Student: The target is a luciferase domain-containing protein from Streptosporangiales. Its site is mostly helical, mixing hydrophobic and charged side chains.

Target sequence: MAGMTAWRRTAERHGPYVARAVAEFRSWPALAVSDTRRGPKFAVHGTEILRLSGADEVQVRLTAPAIDRLAPYLRECGQVQACPDRAWVAVQVDAEPDLDLLFALTSVAIKEHVA

Starting nanobody: QVQLVESGGGVVQPGRSLRLSCAASGFPDDSLVMGWYRQAPGKQRELVASINPVIGYINYADSVKGRFTISRDNSKNTMYLQMNSLKPEDTAVYYCAKLALDDDGLKEYWGQGTQVTVSS

Computed backbone of the complex, before any changes:
């Protein structure tokens, strides 16, 4: 947090699990982080692959082909939902196992964007 | 194919320790996450501890933080759960589990479970 302005409000808009996920994502070497007035952006080779879309929700850009390949597993995951943009999935993150799944899917997304 | 085998369960008095082992066989380690879950009678299965071997992130349930330690021996493809200061509420069947990515997609693997009973 560079500069001491009134940005405490932004941190209070995310639930504890999303905040923990964001803190962890900042440490990932494969993710380029850009801090903006509306929050951090996480990208691989210039493509944003994570969206902070709600207090308890993170969207992950898996790509349509990867989503098709993973669909049998993802359909069994109640915390994972489709997005209007078919390259993305939404992950509800409000328990410890949800963080594990989010990080696993983010690793897949990174692989899909570095290849 | 991939097989997970737990060992180390037993009956112990409160305050004592146990070490659970999970040996994996079958394929090279392509795990995205691996860990321990437990299920007590009449309860839903819950996460105890997990590790993401790609990024090194370790996760513990609040109820076990400071008492349990998850670890891996990469050379033996074995995961451990050191359980110290055991309490009666830790009584459960403990399962090791693994989420892996292969050519067919994501695969979830579970062991058969090992009983841990903590009673005086």
């Amino acid at each position: 947090m560079a500069g001491m302005t009134a940005w405490r409000r932004t941190a209070e808009r995310h639930g504890p699990y999303v905040a923990r996920a964001v803190a962890e994502f900042r440490s990932w070497p494969a993710l380029a982080v850009s801090d903006t007035r509306r929050g951090p952006k996480f990208a691989v080779h210039g493509t944003e692959i994570l969206r902070l879309s709600g207090a308890d929700e993170v969207q992950v850009r898996l790509t349509a082909p990867a989503i098709d390949r993973l669909a049998p597993y993802l359909r069994e995951c109640g915390q994972v939902q489709a997005c209007p943009d078919r390259a993305w999935v939404a992950v509800q993150v409000d328990a410890e196992p949800d963080l594990d799944l989010l990080f696993a899917l983010t690793s897949v997304a990174i692989k899909e964007h570095v290849a | 194919q991939v097989q997970l085998v737990e060992s180390g369960g037993g009956v112990v008095q409160p305050g004592r320790s146990l070490r659970l082992s999970c040996a994996a066989s079958g394929f090279p380690d392509d795990s995205l996450v691996m860990g321990w879950y437990r299920q007590a009678p009449g309860k839903q299965r819950e996460l105890v501890a997990s590790i993401n071997p790609v990024i090194g992130y370790i996760n513990y349930a609040d109820s076990v933080k400071g008492r349990f330690t998850i670890s891996r021996d990469n050379s033996k493809n074995t995961m451990y759960l050191q359980m110290n200061s055991l309490k009666p509420e830790d009584t459960a069947v403990y399962y090791c589990a693994k989420l892996a990515l292969d050519d067919d997609g994501l695969k979830e693997y579970w062991g058969q479970g090992t009983q841990v009973t903590v009673s005086s």

Tutor: All structures and binding effects here are computed, not measured. Each variant carries substitutions in the binder and is compared with the running best, initially this nanobody.

Student: Does Tyr57Phe/Asp103Thr/Asp104Ser make the binder less effective?

Tutor: Yes, far less effective in the prediction. Tyr57 in CDR2 hydrogen-bonds to target Arg20 and lies against Glu24 and Phe103, while both CDR3 aspartates graze target Arg69. Phenylalanine lacks the hydroxyl, but the variant has no reliable pose, and no single substitution can be blamed.

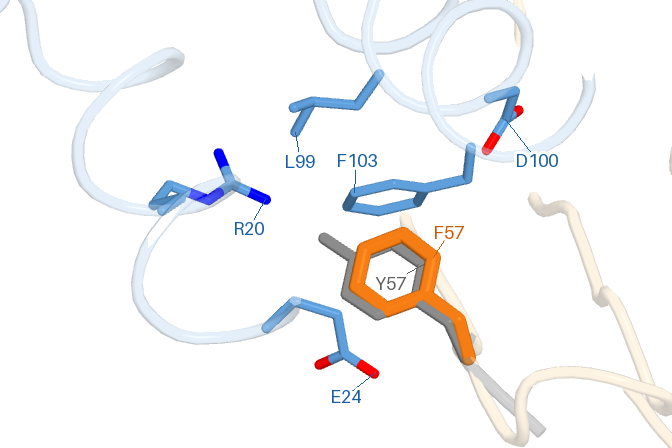
Tyr57Phe overlaid on the earlier pose, old side chain gray and new orange, with target Arg20, Glu24 and Phe103 in blue. In every panel, a dashed line is a polar contact in that particular model; the discussion ignores those that don't recur across predictions.

Student: Evaluate Leu106Thr: better binder, worse, or equivalent?

Tutor: A much worse predicted binder. Leu106 in CDR3 rests against target Leu70 and Tyr73. Threonine, shorter and more polar, probably covers that hydrophobic patch poorly, and no dependable complex emerges.

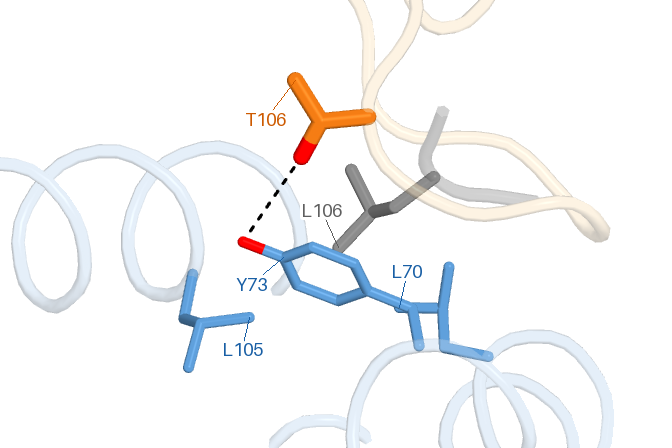
Leu106Thr beside target Leu70, Tyr73 and Leu105.

Student: Does Asp104Gln make the association less stable?

Tutor: Yes, it is modelled as less stable. Both side chains only brush target Arg69, so contacts don't explain it. Losing a negative charge near that arginine may matter.

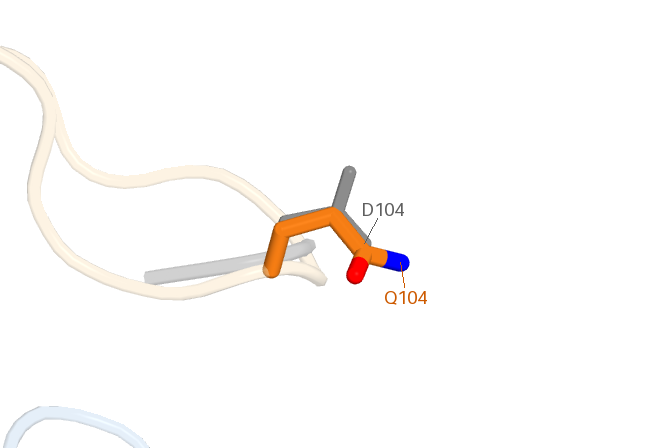
Asp104Gln, with no target residue close enough to show.

Student: True or false: Val33Tyr/Asp102Leu/Asp103Ser binds less tightly than the running best.

Tutor: True, far less tightly by prediction, with its placement uncertain. Val33 in CDR1 sits against target Asp100. Binder Asp102 has no lasting contact, and Asp103 skims target Arg69. Tyrosine may crowd the interface, but this variant cannot separate the substitutions.

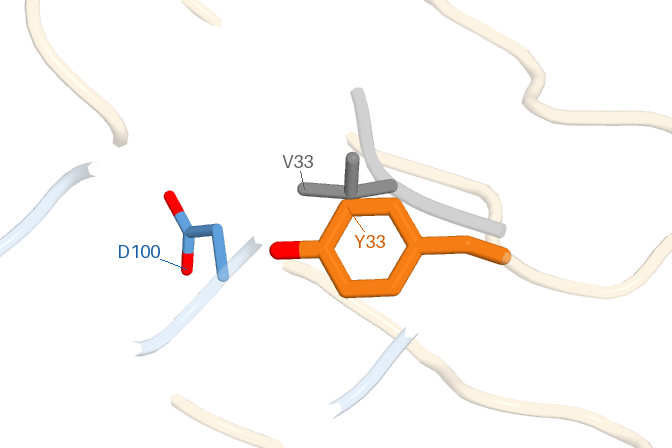
Val33Tyr beside target Asp100.

Student: Is Leu106Glu going to bind worse?

Tutor: Yes, it is expected to bind far worse, and it finds no convincing pose. A carboxylate replacing leucine against target Leu70 and Tyr73 would probably shed water with little compensation.

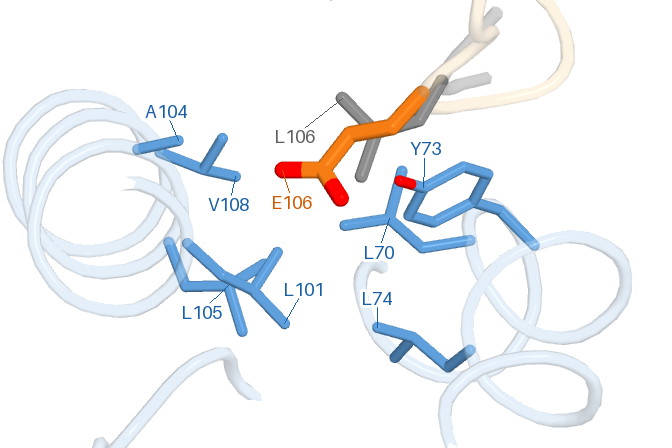
Leu106Glu overlaid on the earlier pose near target Leu70, Tyr73 and Leu74.

Student: Up, down, or flat: how does Leu32Arg affect binding?

Tutor: Predicted binding goes sharply down. Leu32 in CDR1 contacts target Ala104, a small nonpolar surface that seems ill suited to long, charged arginine. The variant cannot be placed reliably.

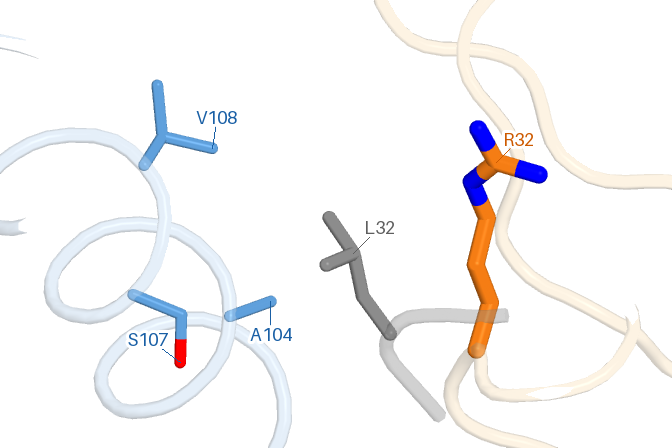
Leu32Arg overlaid on the earlier pose near target Ala104, Ser107 and Val108.

Student: Does Val54Asp render the binder less effective?

Tutor: No, more effective, as modelled. Val54 in CDR2 makes no consistent contact, whereas aspartate hydrogen-bonds to target Ser107. Giving that hydroxyl an acceptor plausibly explains the gain. This becomes the running best.

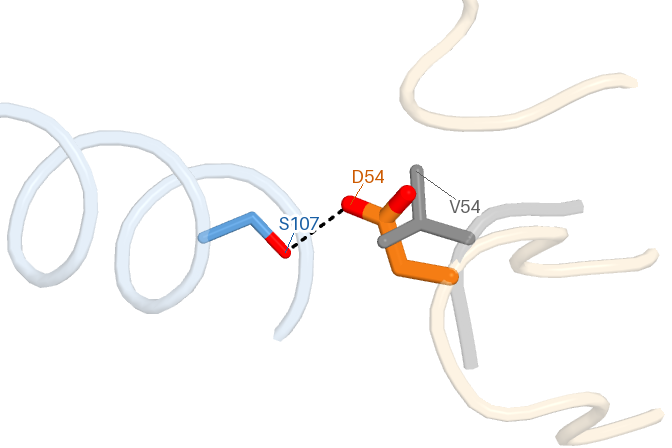
Val54Asp beside target Ser107.

Student: Is Lys107Arg better, worse, or equivalent?

Tutor: About equivalent in predicted binding. This CDR3 position stays positive, and neither side chain engages the target steadily. The running best keeps lysine.

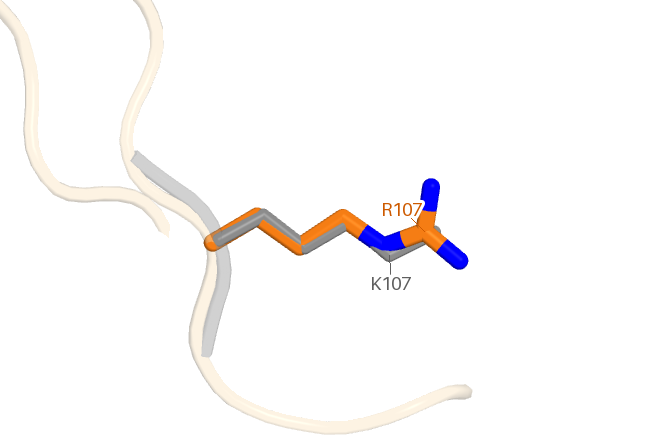
Lys107Arg, with no target residue within drawing range.

Student: Does Leu32Ile destabilize the association?

Tutor: Yes, computed stability falls greatly, leaving no trustworthy pose. Isoleucine is hydrophobic too, but branches nearer the backbone, which suggests that the fit against target Ala104 depends on shape.

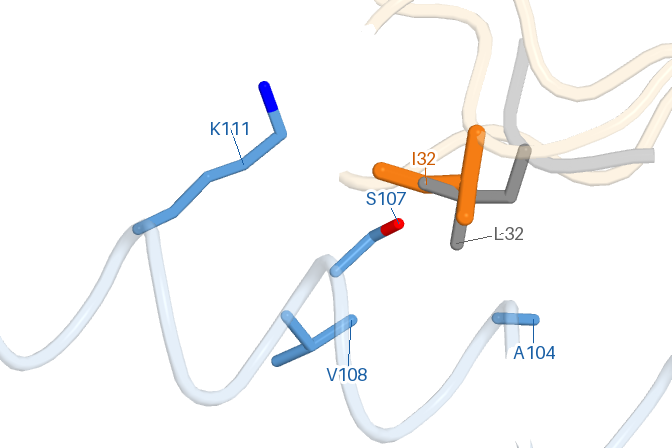
Leu32Ile with target Ala104, Ser107, Val108 and Lys111.

Student: True or false: Ser50Lys/Tyr57Val/Asp104Glu binds less tightly.

Tutor: True, predicted binding is much weaker, and the pose is unresolved. Binder Ser50 hydrogen-bonds to target Asp100, Tyr57 meets target Arg20, Glu24 and Phe103, and Asp104 grazes target Arg69. Lysine may be too long despite its complementary charge, and valine too small, but their effects are entangled with Asp104Glu.

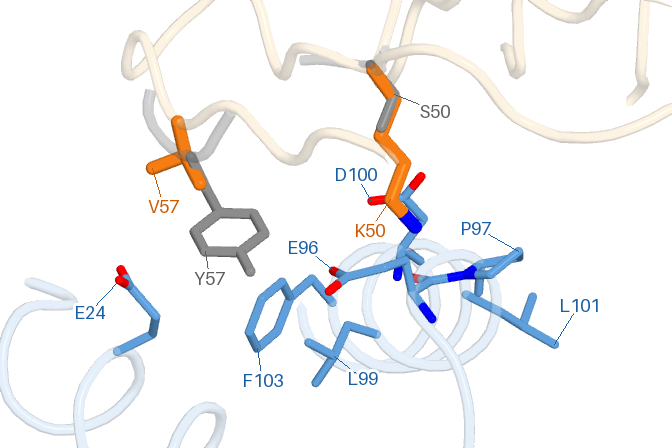
Tyr57Val and Ser50Lys overlaid on the earlier pose near target Glu24, Asp100 and Phe103.

Student: Will Pro28Ile/Gly105Leu/Lys107Arg bind worse?

Tutor: No, it is predicted to bind better. Binder positions 28 and 107 have no steady contact before or after, and position 105 still only brushes target Arg69 and Leu70, so contacts don't explain the gain. Lys107Arg alone is roughly neutral, hinting at the other two or the combination. All three join Val54Asp in the running best.

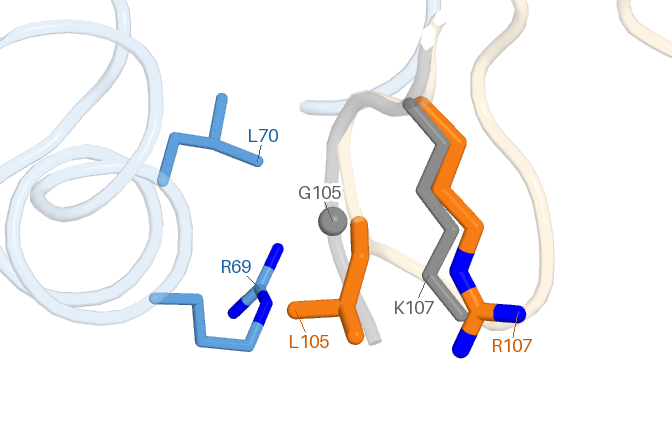
Gly105Leu and Lys107Arg with target Arg69 and Leu70.

Student: Up, down, or flat for Leu32Met?

Tutor: Down, in the prediction. Methionine keeps the contact with target Ala104 and reaches Val108, but hydrogen bonds disappear between binder Asp54 and target Ser107, and between binder Asn59 and the side chain of target Glu96. The longer residue may shift the binder's seating.

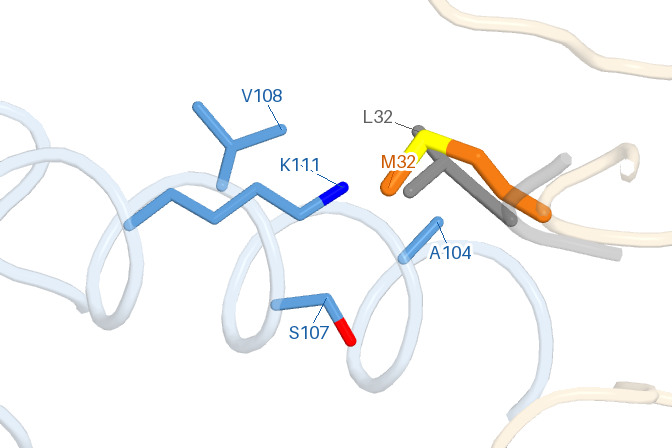
Leu32Met with target Ala104, Ser107 and Val108.

Student: Does Glu108Phe make the binder less effective?

Tutor: Yes, far less effective as computed. Glu108 in CDR3 both leans on target Tyr73 and hydrogen-bonds to it. Phenylalanine cannot replace that bond, which may be why no clear binding pose remains.

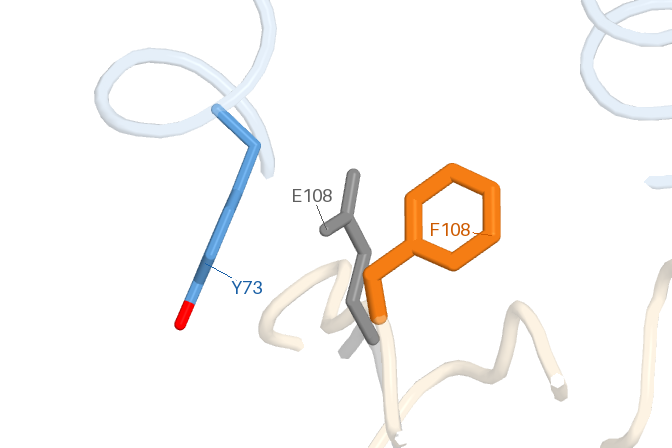
Glu108Phe beside target Tyr73.

Student: Evaluate Val33Tyr alone: better, worse, or equivalent?

Tutor: A far worse binder, by prediction. Tyrosine touches target Asp100 just as valine does, so the contacts leave the loss unexplained. The ring may simply be too bulky here.

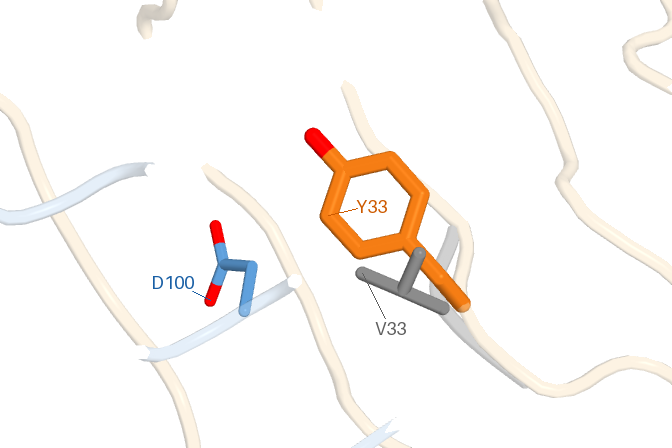
The single substitution Val33Tyr with target Asp100.

Student: Does Asp30Glu/Asp54Glu/Leu106Phe make the association less stable?

Tutor: Yes, the modelled association is less stable. Yet Glu30 turns a glancing contact with target Lys111 into a salt bridge, and Glu54 keeps the bond to target Ser107. Phe106 extends beyond target Leu70 and Tyr73 to target Leu105 and Val108, and binder Leu101 meets target Lys111. Larger side chains may cost more in strain or lost flexibility than they return, though which is responsible is unclear.

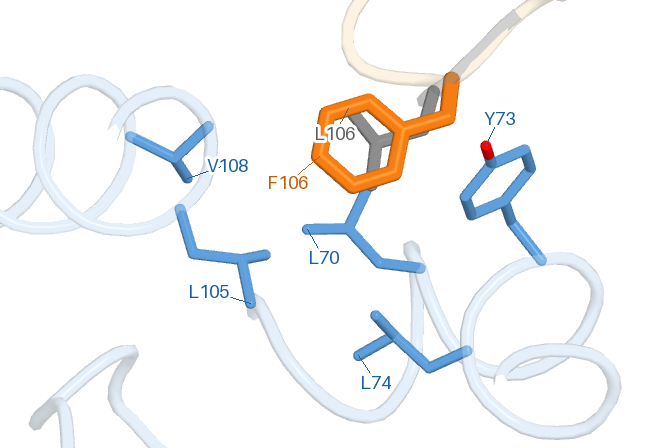
Leu106Phe among target Leu70, Tyr73, Leu105 and Val108.

Student: True or false: Ile55Gly binds less tightly than the running best.

Tutor: True, expected binding is far weaker, with no well-defined pose. Ile55 in CDR2 nestles against target Trp28. Glycine removes that hydrophobic side chain and may also loosen the loop.

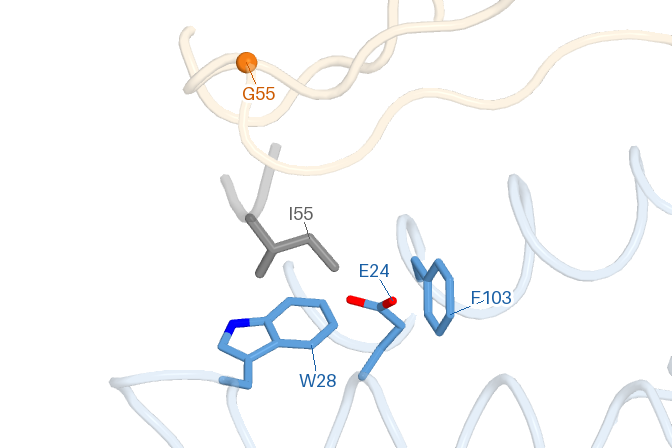
Ile55Gly overlaid on the earlier pose near target Glu24, Trp28 and Phe103.

Student: Is Asn59Gln going to bind worse?

Tutor: No, better, according to the prediction. Both residues hydrogen-bond to target Asp100 and the Glu96 backbone, and rest against Glu96. Glutamine gives up the bond to that glutamate's side chain but reaches target Leu99. Elsewhere, binder Leu101 gains contact with target Val108, while Tyr57 loses its bond to target Arg20. The added packing may outweigh those losses, and the substitution is kept.

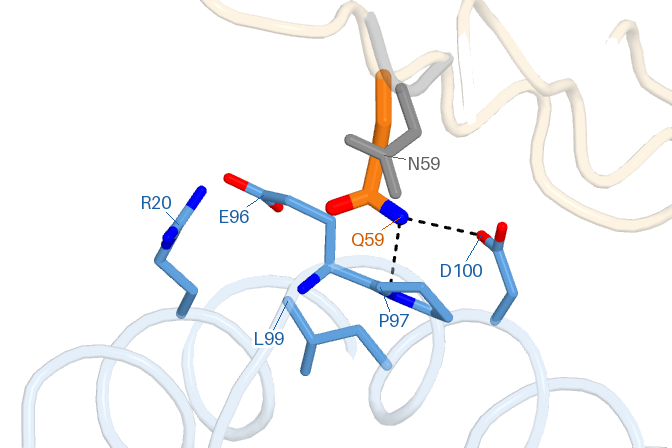
Asn59Gln with target Arg20, Glu96, Leu99 and Asp100.

Student: Which design ranks highest overall?

Tutor: The one carrying Pro28Ile/Val54Asp/Asn59Gln/Gly105Leu/Lys107Arg. It is predicted to bind far better than the start, with a confidently modelled interface.

Its sequence: QVQLVESGGGVVQPGRSLRLSCAASGFIDDSLVMGWYRQAPGKQRELVASINPDIGYIQYADSVKGRFTISRDNSKNTMYLQMNSLKPEDTAVYYCAKLALDDDLLREYWGQGTQVTVSS

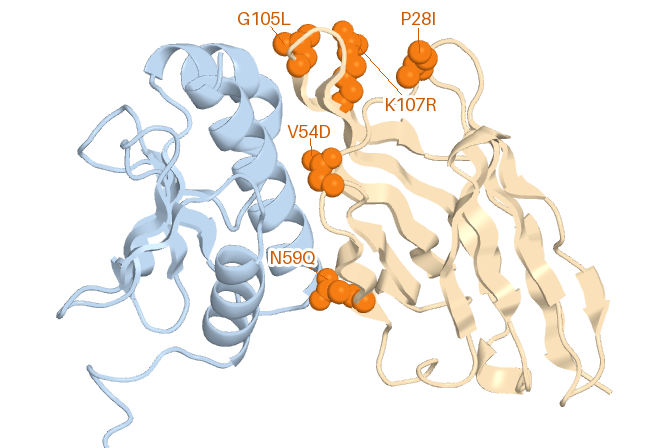
The whole final complex, target pale blue and binder pale orange, with side chains that differ from the start as orange spheres.

Student: What does this target want from a binder?

Tutor: The predictions favor closely fitted aliphatic side chains: Leu32 on target Ala104, Val33 on target Asp100, Ile55 on target Trp28 and Phe103, and Leu106 on target Leu70 and Tyr73. Binder Tyr57, Leu99 and Leu101 add packing, though none is varied alone.

Around these, they favor polar partners: Asp54 for target Ser107, Gln59 for target Glu96 and Asp100, and Glu108 for target Tyr73. The final model also pairs binder Ser50 with target Asp100, Asp30 with target Lys111, and the Asp104 backbone with target Arg69.

They disfavor charge or altered shape at binder position 32, polar residues at 106, aromatic rings at 33 or 108, glycine at 55 and glutamine at 104. Extra contacts alone do not ensure better predicted binding.